The target is the Co-chaperone DjlA N-terminal domain-containing protein from Chromatiaceae: MSTLELTPYPDNSAEALLRVITLFIVSDGEVADGEVEILDDLGVFETLGVDHNRFAEVFDAYCDDLIAHAGTSRYVGLNDLEWIDAVLAPVTEVSRRRMLARVLLLVARADGHFADSELAIYRRILERWEIDLDSLAEAD

The starting design is a 65-residue minibinder: SRQRFFWQFLEWYPEARRSGRFTREAFERFLEDYIEEYGEDPEEFYRELRGSQAYALFEWFLRRQ

Predicted structure:
């Protein structure tokens, strides 16, 4: 299902990873205060070698792509497994997958709770990236 | 509803940035337009706005311009 019109990013690029983060934080779940601020605290942008403006550009492109995908069915994209899978597909390296899965877990639990939609998306991520949740507690 | 507002924000946000009009004043105008179009109670809307994802994202990106 890679025929969806997503902005083309190189596999395992910083942009591809930032877009997964964007997918997660714009889900229809309850918003934990400080989700975007946690990204700064965790040093995500430094780790990926990008600045905040690059993240803003990825966020802008994601909004455009999501709205175009949804068309007149404005809520489809947030629960659309084909959309989620397409966003996840460019991230293929195990180390980047695991790093991002840890980041998202921390983002989602900033106040100690997953929203239902965030949990659903996170479960899909673990499934598609073949990550055992218990394994994330282990060091690499 | 919260979902409708958030989708309107996602439509508004990229254009505001591309046009160079990503400012607090423009966001306030967006909010006023939204309230008027959908007949929201302004007092209730602004009370709920502060805890919304759209507001958090707006403030975060604005601070980093």
């Amino acid at each position: 299902m890679s025929t969806l019109e997503l902005t083309p990013y190189p596999d395992n690029s910083a942009e591809a990873l930032l877009r997964v983060i964007t997918l997660f934080i714009v889900s229809d779940g309850e918003v934990a205060d400080g989700e975007v601020e946690i990204l700064d605290d965790l040093g995500v942008f430094e780790t990926l070698g990008v600045d905040h403006n690059r993240f803003a550009e990825v966020f802008d492109a994601y909004c455009d792509d999501l709205i175009a995908h949804a068309g007149t069915s404005r809520y489809v994209g947030l629960n659309d497994l084909e959309w989620i899978d397409a966003v996840l597909a460019p991230v293929t390296e195990v180390s980047r997958r695991r790093m991002l899965a840890r980041v998202l877990l921390l983002v989602a639990r900033a106040d100690g709770h997953f929203a239902d939609s965030e949990l659903a998306i996170y479960r899909r991520i673990l499934e598609r990236w073949e990550i055992d949740l218990d394994s994330l507690a282990e060091a690499d | 509803s919260r979902q409708r507002f958030f989708w309107q924000f996602l439509e508004w946000y990229p254009e505001a940035r591309r046009s160079g009009r990503f400012t607090r004043e423009a966001f306030e105008r967006f909010l006023e337009d939204y309230i008027e179009e959908y007949g929201e109670d302004p007092e209730e809307f602004y009370r709920e706005l502060r805890g919304s994802q759209a507001y958090a994202l707006f403030e975060w990106f604005l601070r980093r311009q």

The site is mostly helical. It mixes hydrophobic target residues, such as V36, F55, F59, L66 and I67, with the acidic E37, D40, D60 and D64, and it includes a loop carrying R74 and Y75. The binder meets it with helices 1 and 4.

Each round mutates the best design so far, and mutations are kept only if they improve on it. All structures and binding effects here are computed estimates, which would need confirming by experiment.

In round 1, would L10E with E11L loosen the binder's grip?

Result: Yes, the predicted grip is far looser. In helix 1, L10 rests against target C63, while E11 touches target I67 and forms a salt bridge with R74. The variant has no reliable bound pose, so its contacts are unknown. Burying a charge and losing a salt bridge are both plausible costs, but this pair cannot separate them.

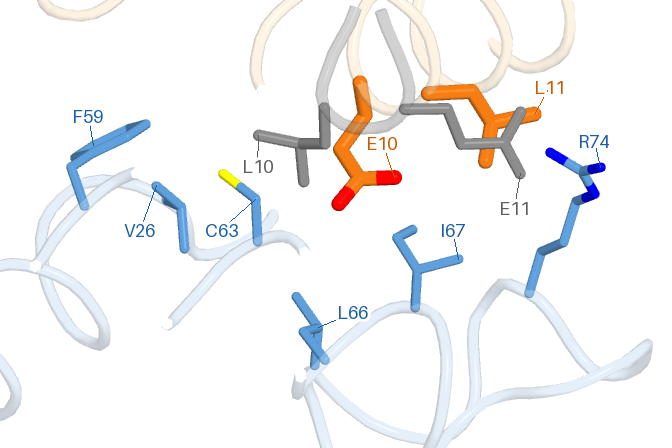
L10E and E11L overlaid on the earlier pose near target C63, I67 and R74, with old side chains gray, new ones orange and target residues blue. These views use one predicted model apiece and draw its polar contacts as dashes; only those that persist from model to model count as bonds in the text.

What is the expected effect of P14E in round 2?

Result: It is expected to diminish binding greatly. The helix 1 proline lies against target D60 and C63, and with glutamate there the binder cannot be placed with confidence. A likely reason is repulsion, since the new negative charge would sit near target D60 and D64.

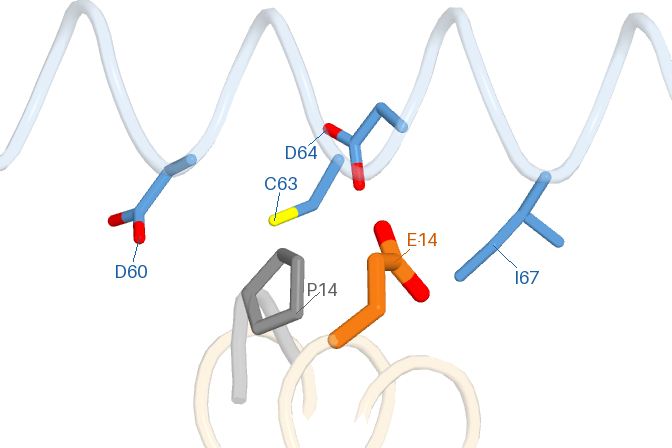
P14E with target D60, C63, D64 and I67.

Would R17W, in round 3, be a step backward?

Result: Yes, predicted binding worsens sharply. R17, further along helix 1, leans on target D60 and forms a salt bridge with it. Tryptophan offers plenty of surface but no positive charge, which may be why no convincing complex emerges.

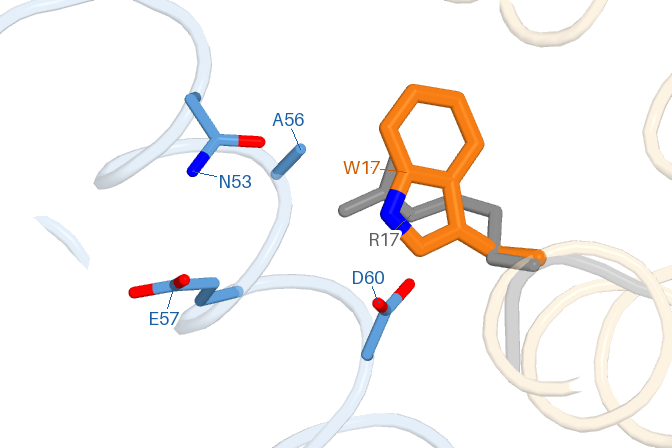
R17W overlaid on the earlier pose, beside target A56, E57 and D60.

In round 4, does Q3E with R64H tend to improve or spoil binding?

Result: In the prediction, it seems to do neither. Binder E3 touches target Y75 just as the glutamine did. In helix 4, H64 stays against target H52 but lacks arginine's hydrogen bond to it and its salt bridge with target D40. Those polar links appear dispensable, unless Q3E offsets their loss. Neither mutation is kept.

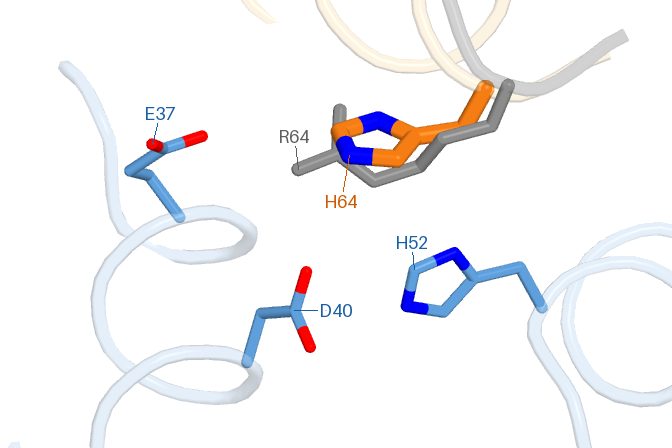
R64H with target E37, D40 and H52.

How does R17L rate in round 5: helps, hurts, or neutral?

Result: It hurts modelled binding badly. Leucine suits a helix and is smaller than tryptophan, yet this variant also lacks a dependable pose. That points to the lost salt bridge with target D60, more than to excess bulk.

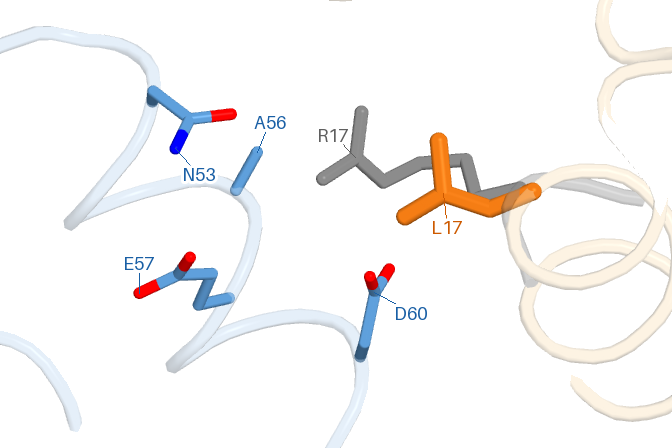
R17L overlaid on the earlier pose, near target A56, E57 and D60.

Does round 6, R18S with Q53M, sacrifice binding strength?

Result: Yes, a great deal of predicted strength is lost. R18 in helix 1 pairs with target D64, and Q53 in helix 4 hydrogen-bonds to the backbone of target I25. Serine has no charge and methionine has no side-chain amide, so both links are probably gone. With no trustworthy pose, either mutation could be responsible.

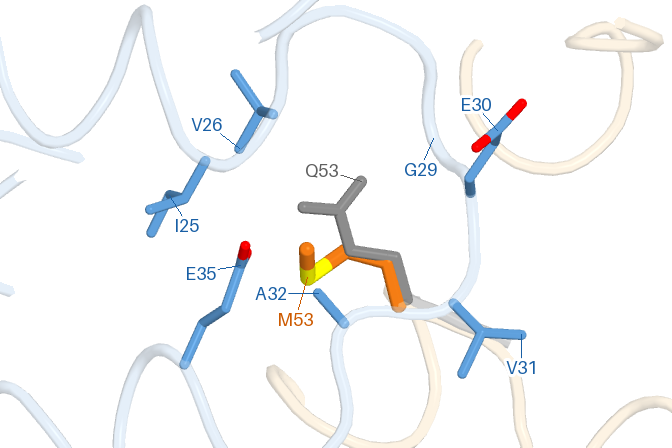
Q53M with target I25, V26, A32 and E35.

If the round 7 variant, Q3A with W7Y, were made, would it lose grip on the target?

Result: Yes, its grip is predicted to loosen. Binder Q3 touches target Y75, while W7 nestles among target L66, I67, A70, R74, Y75 and L78 and hydrogen-bonds to the backbone of R74. The new contacts are uncertain, but two smaller side chains would presumably cover less of this patch.

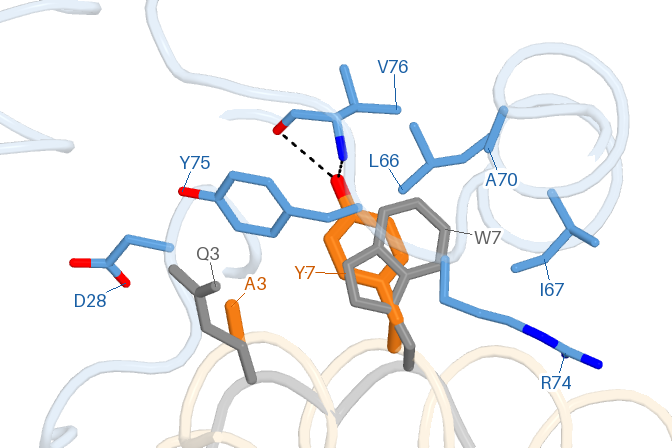
W7Y and Q3A with target L66, I67, A70, R74 and Y75.

What should we expect from F61L in round 8?

Result: It is expected to weaken binding severely. F61 in helix 4 sits against target F55, A56 and F59, and the leucine variant finds no clear way to dock. Leucine is hydrophobic too, so this aromatic patch seems to need the size or flat face of a ring.

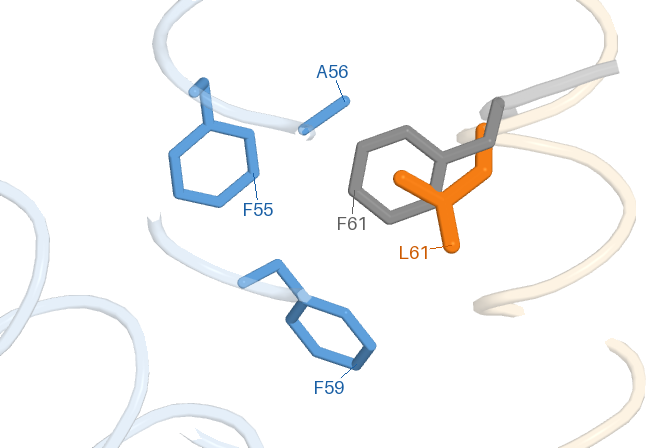
F61L with target F55, A56 and F59.

Would R17K set the binder back in round 9?

Result: Yes, computed binding is far worse. Lysine keeps the positive charge facing target D60, but the binder's placement again becomes uncertain. Charge alone is apparently not enough. Arginine reaches further, and its flat guanidinium group can engage both oxygens of a carboxylate, which may be what this spot requires.

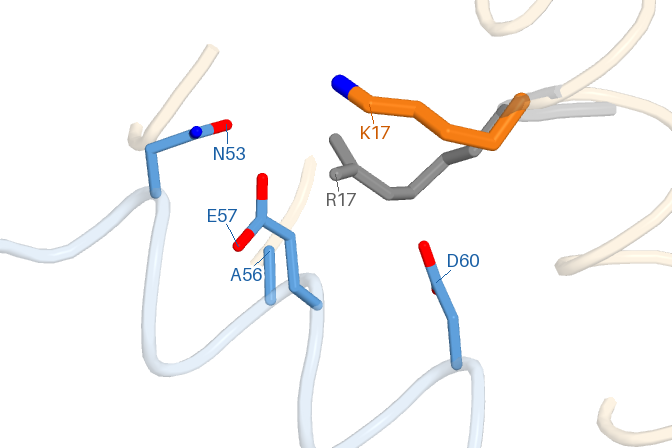
R17K overlaid on the earlier pose, with target A56, E57 and D60.

In round 10, is Q3F with E11Q likely to improve binding or spoil it?

Result: Neither, as predicted binding is about the same. Binder F3 keeps the contact with target Y75 and adds D28, while Q11 stays on target I67 but loses the salt bridge to R74. Elsewhere, binder Q53 settles against target I25, and binder W60 gains a hydrogen bond to target E37. The gains and the loss may cancel, or each may matter little. The starting design stays in place.

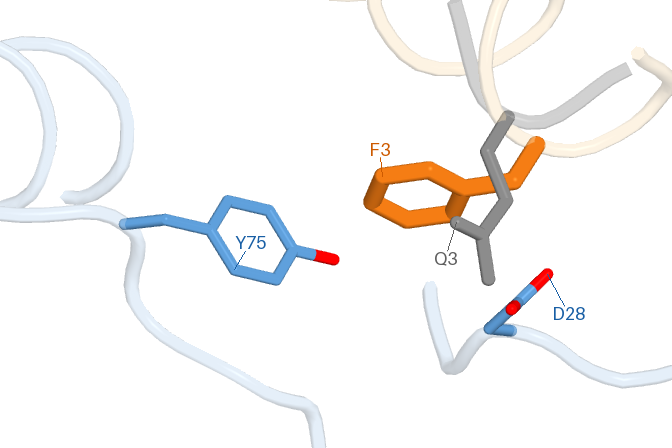
Q3F with target D28 and Y75.

Is round 11, W7F with W60Q, helpful, harmful or neutral?

Result: Very harmful to predicted binding. Binder W7 covers the patch around target L66 and I67. W60, in helix 4, lies among target V36, E37, F45, H52 and F55 and hydrogen-bonds to D40. Both replacements are smaller, and phenylalanine cannot donate the hydrogen bond to the target's R74 backbone. No credible pose results, and the damage cannot be assigned to one mutation.

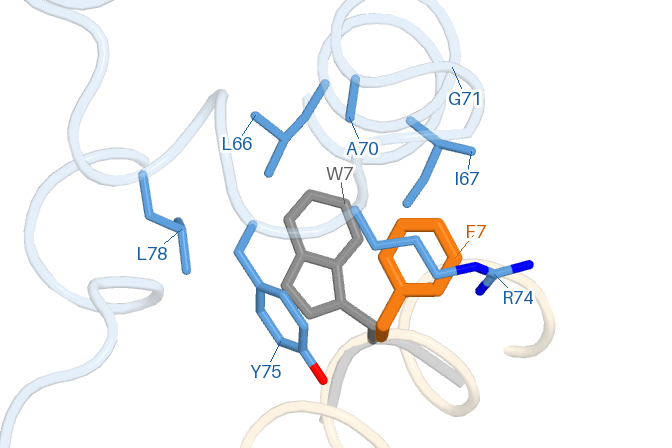
W7F overlaid on the earlier pose, among target L66, I67, A70, R74, Y75 and L78.

Does L10P cost binding strength in round 12?

Result: Yes, modelled strength falls steeply. The leucine that touched target C63 is gone, and the complex is no longer well defined. Proline lacks the backbone hydrogen a helix uses for bonding, so it may distort helix 1 and displace neighboring interface residues.

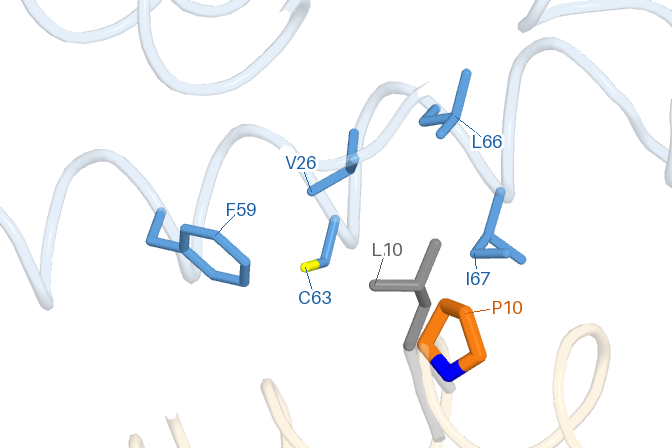
L10P overlaid on the earlier pose, near target V26, F59, C63 and L66.

Would L10K with E11A weaken the binder's hold in round 13?

Result: Yes, the predicted hold is much weaker, with no settled pose. Lysine would bring a charge to the largely nonpolar surface around target C63, and alanine cannot pair with target R74. Round 10 lost that salt bridge without an overall penalty, so suspicion falls on binder position 10, although alanine may also give up contact with target I67.

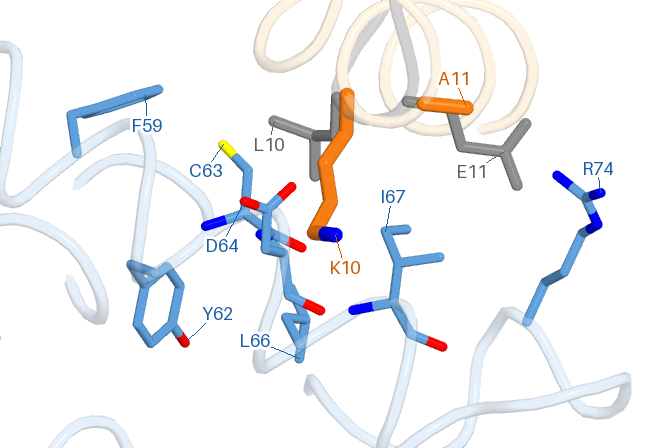
L10K and E11A overlaid on the earlier pose, with target F59, C63, I67 and R74.

What effect are W60Y and R64Y expected to have in round 14?

Result: They are expected to enhance binding greatly. Binder Y60 keeps tryptophan's contacts with target V36, E37, H52 and F55, along with the hydrogen bond to D40. It loses target F45, but now presses against D40 and also hydrogen-bonds to H52. Binder Y64 rests on target H52, without arginine's hydrogen bond there or its salt bridge to D40.

A tyrosine hydroxyl can both donate and accept hydrogen bonds, which may suit this partly polar pocket. The mutations share the credit, and both are carried forward in the new best design so far.

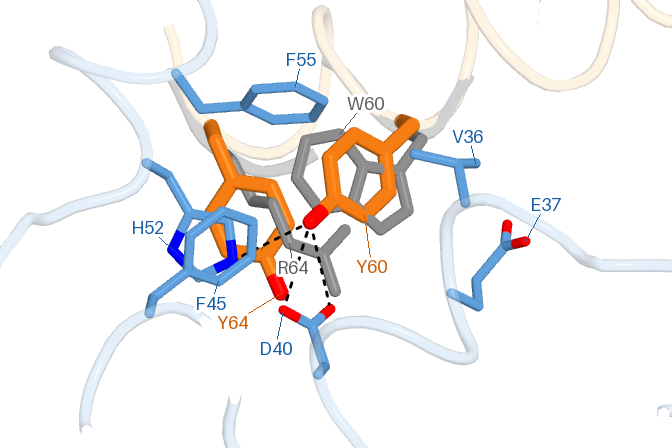
W60Y and R64Y with target V36, E37, D40, F45, H52 and F55.

Is Q8A a step backward in round 15?

Result: No, in the prediction it is more like standing still. Neither glutamine nor alanine makes lasting contact with the target from this helix 1 position. A salt bridge appears between binder R2 and target E30, but it brings no clear benefit, and Q8A is not kept.

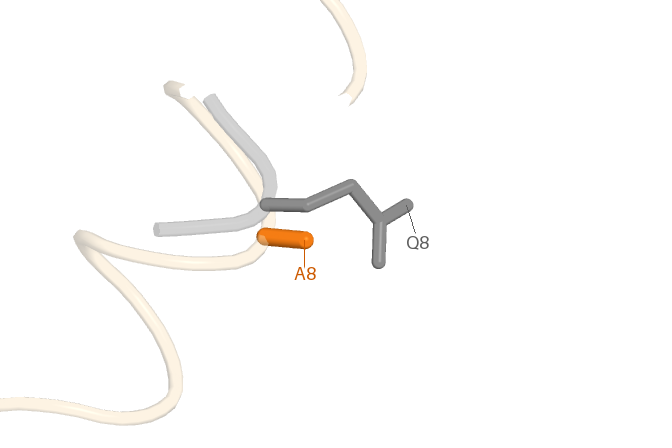
Q8A, with no target residue near enough to draw.

Does P14A tend to improve or spoil binding in round 16?

Result: It improves predicted binding by a wide margin. In the best design so far, P14 sits against target C63, whereas alanine only grazes C63, D64 and I67. Binder Y13 gains contact with target C63 as binder L10 loses it.

These small shifts hardly explain so large a gain. Alanine may let helix 1 form more regularly, without the negative charge that glutamate brought in round 2. P14A joins the two tyrosines in the best design so far.

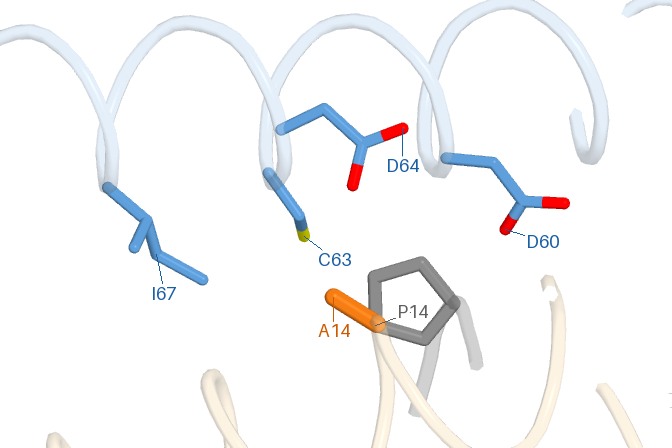
P14A with target D60, C63, D64 and I67.

In round 17, does R2K with R17N help, hurt or make no difference?

Result: It hurts predicted binding a great deal. Binder R2 only brushed target G29, and K2 now lies against target E30. Binder N17 still touches target D60, but the salt bridge is gone. Binder Y13 also loses its hydrogen bond to D60, and binder Q53 its contact with target A32. Given the earlier results at position 17, R17N is the likelier cause. Both mutations are dropped.

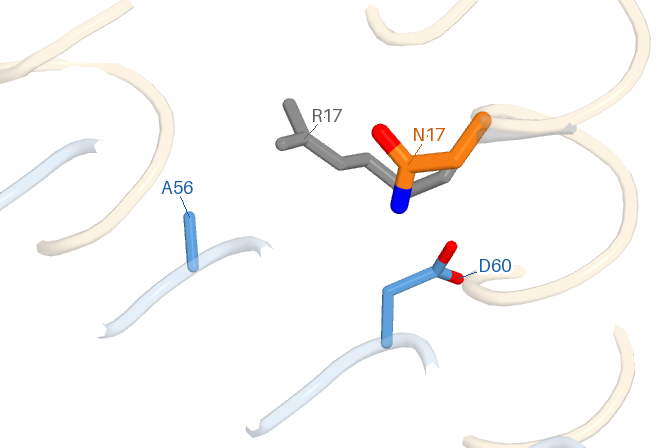
R17N with target A56 and D60.

The best design overall comes from round 16. It carries P14A, W60Y and R64Y, and is predicted to bind far better than the start, with a confidently modelled interface.

Its sequence is: SRQRFFWQFLEWYAEARRSGRFTREAFERFLEDYIEEYGEDPEEFYRELRGSQAYALFEYFLRYQ

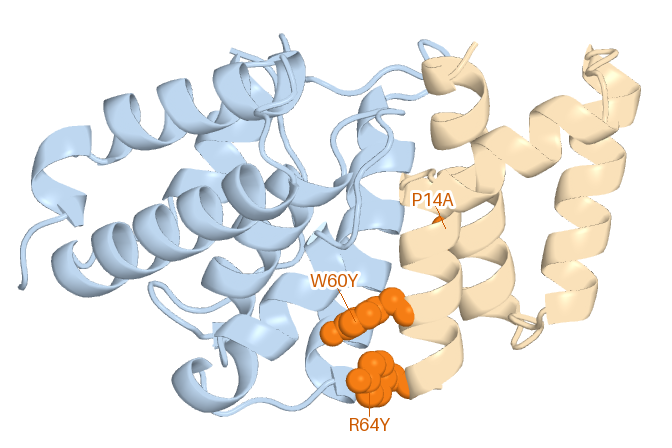
The whole final complex, with the target pale blue, the binder pale orange and the side chains of P14A, W60Y and R64Y as orange spheres.

So what does this target want? On binder helix 1, the predictions favor arginine at position 17, paired with target D60 and supported by a hydrogen bond from binder Y13. They also favor small, helix-friendly alanine at 14. The best design retains W7 against target L66 and I67, and R18 opposite target D64, although these were only ever changed alongside other residues. Binder positions 3 and 8 look more forgiving.

On helix 4, the predictions favor aromatic side chains: F61 against target F55 and F59, and tyrosines at 60 and 64, both of which touch target H52 and hydrogen-bond to D40 in the final model. Around them, binder L57 adds hydrophobic contact, Q53 bonds to the target's I25 backbone, and R63 pairs with target E37.

The predictions argue against replacing binder R17, even with lysine, and against trading F61 for leucine. They also disfavor proline at 10 or 14, glutamate at 14 beside the target's aspartates and, less certainly, a charge of either sign at 10.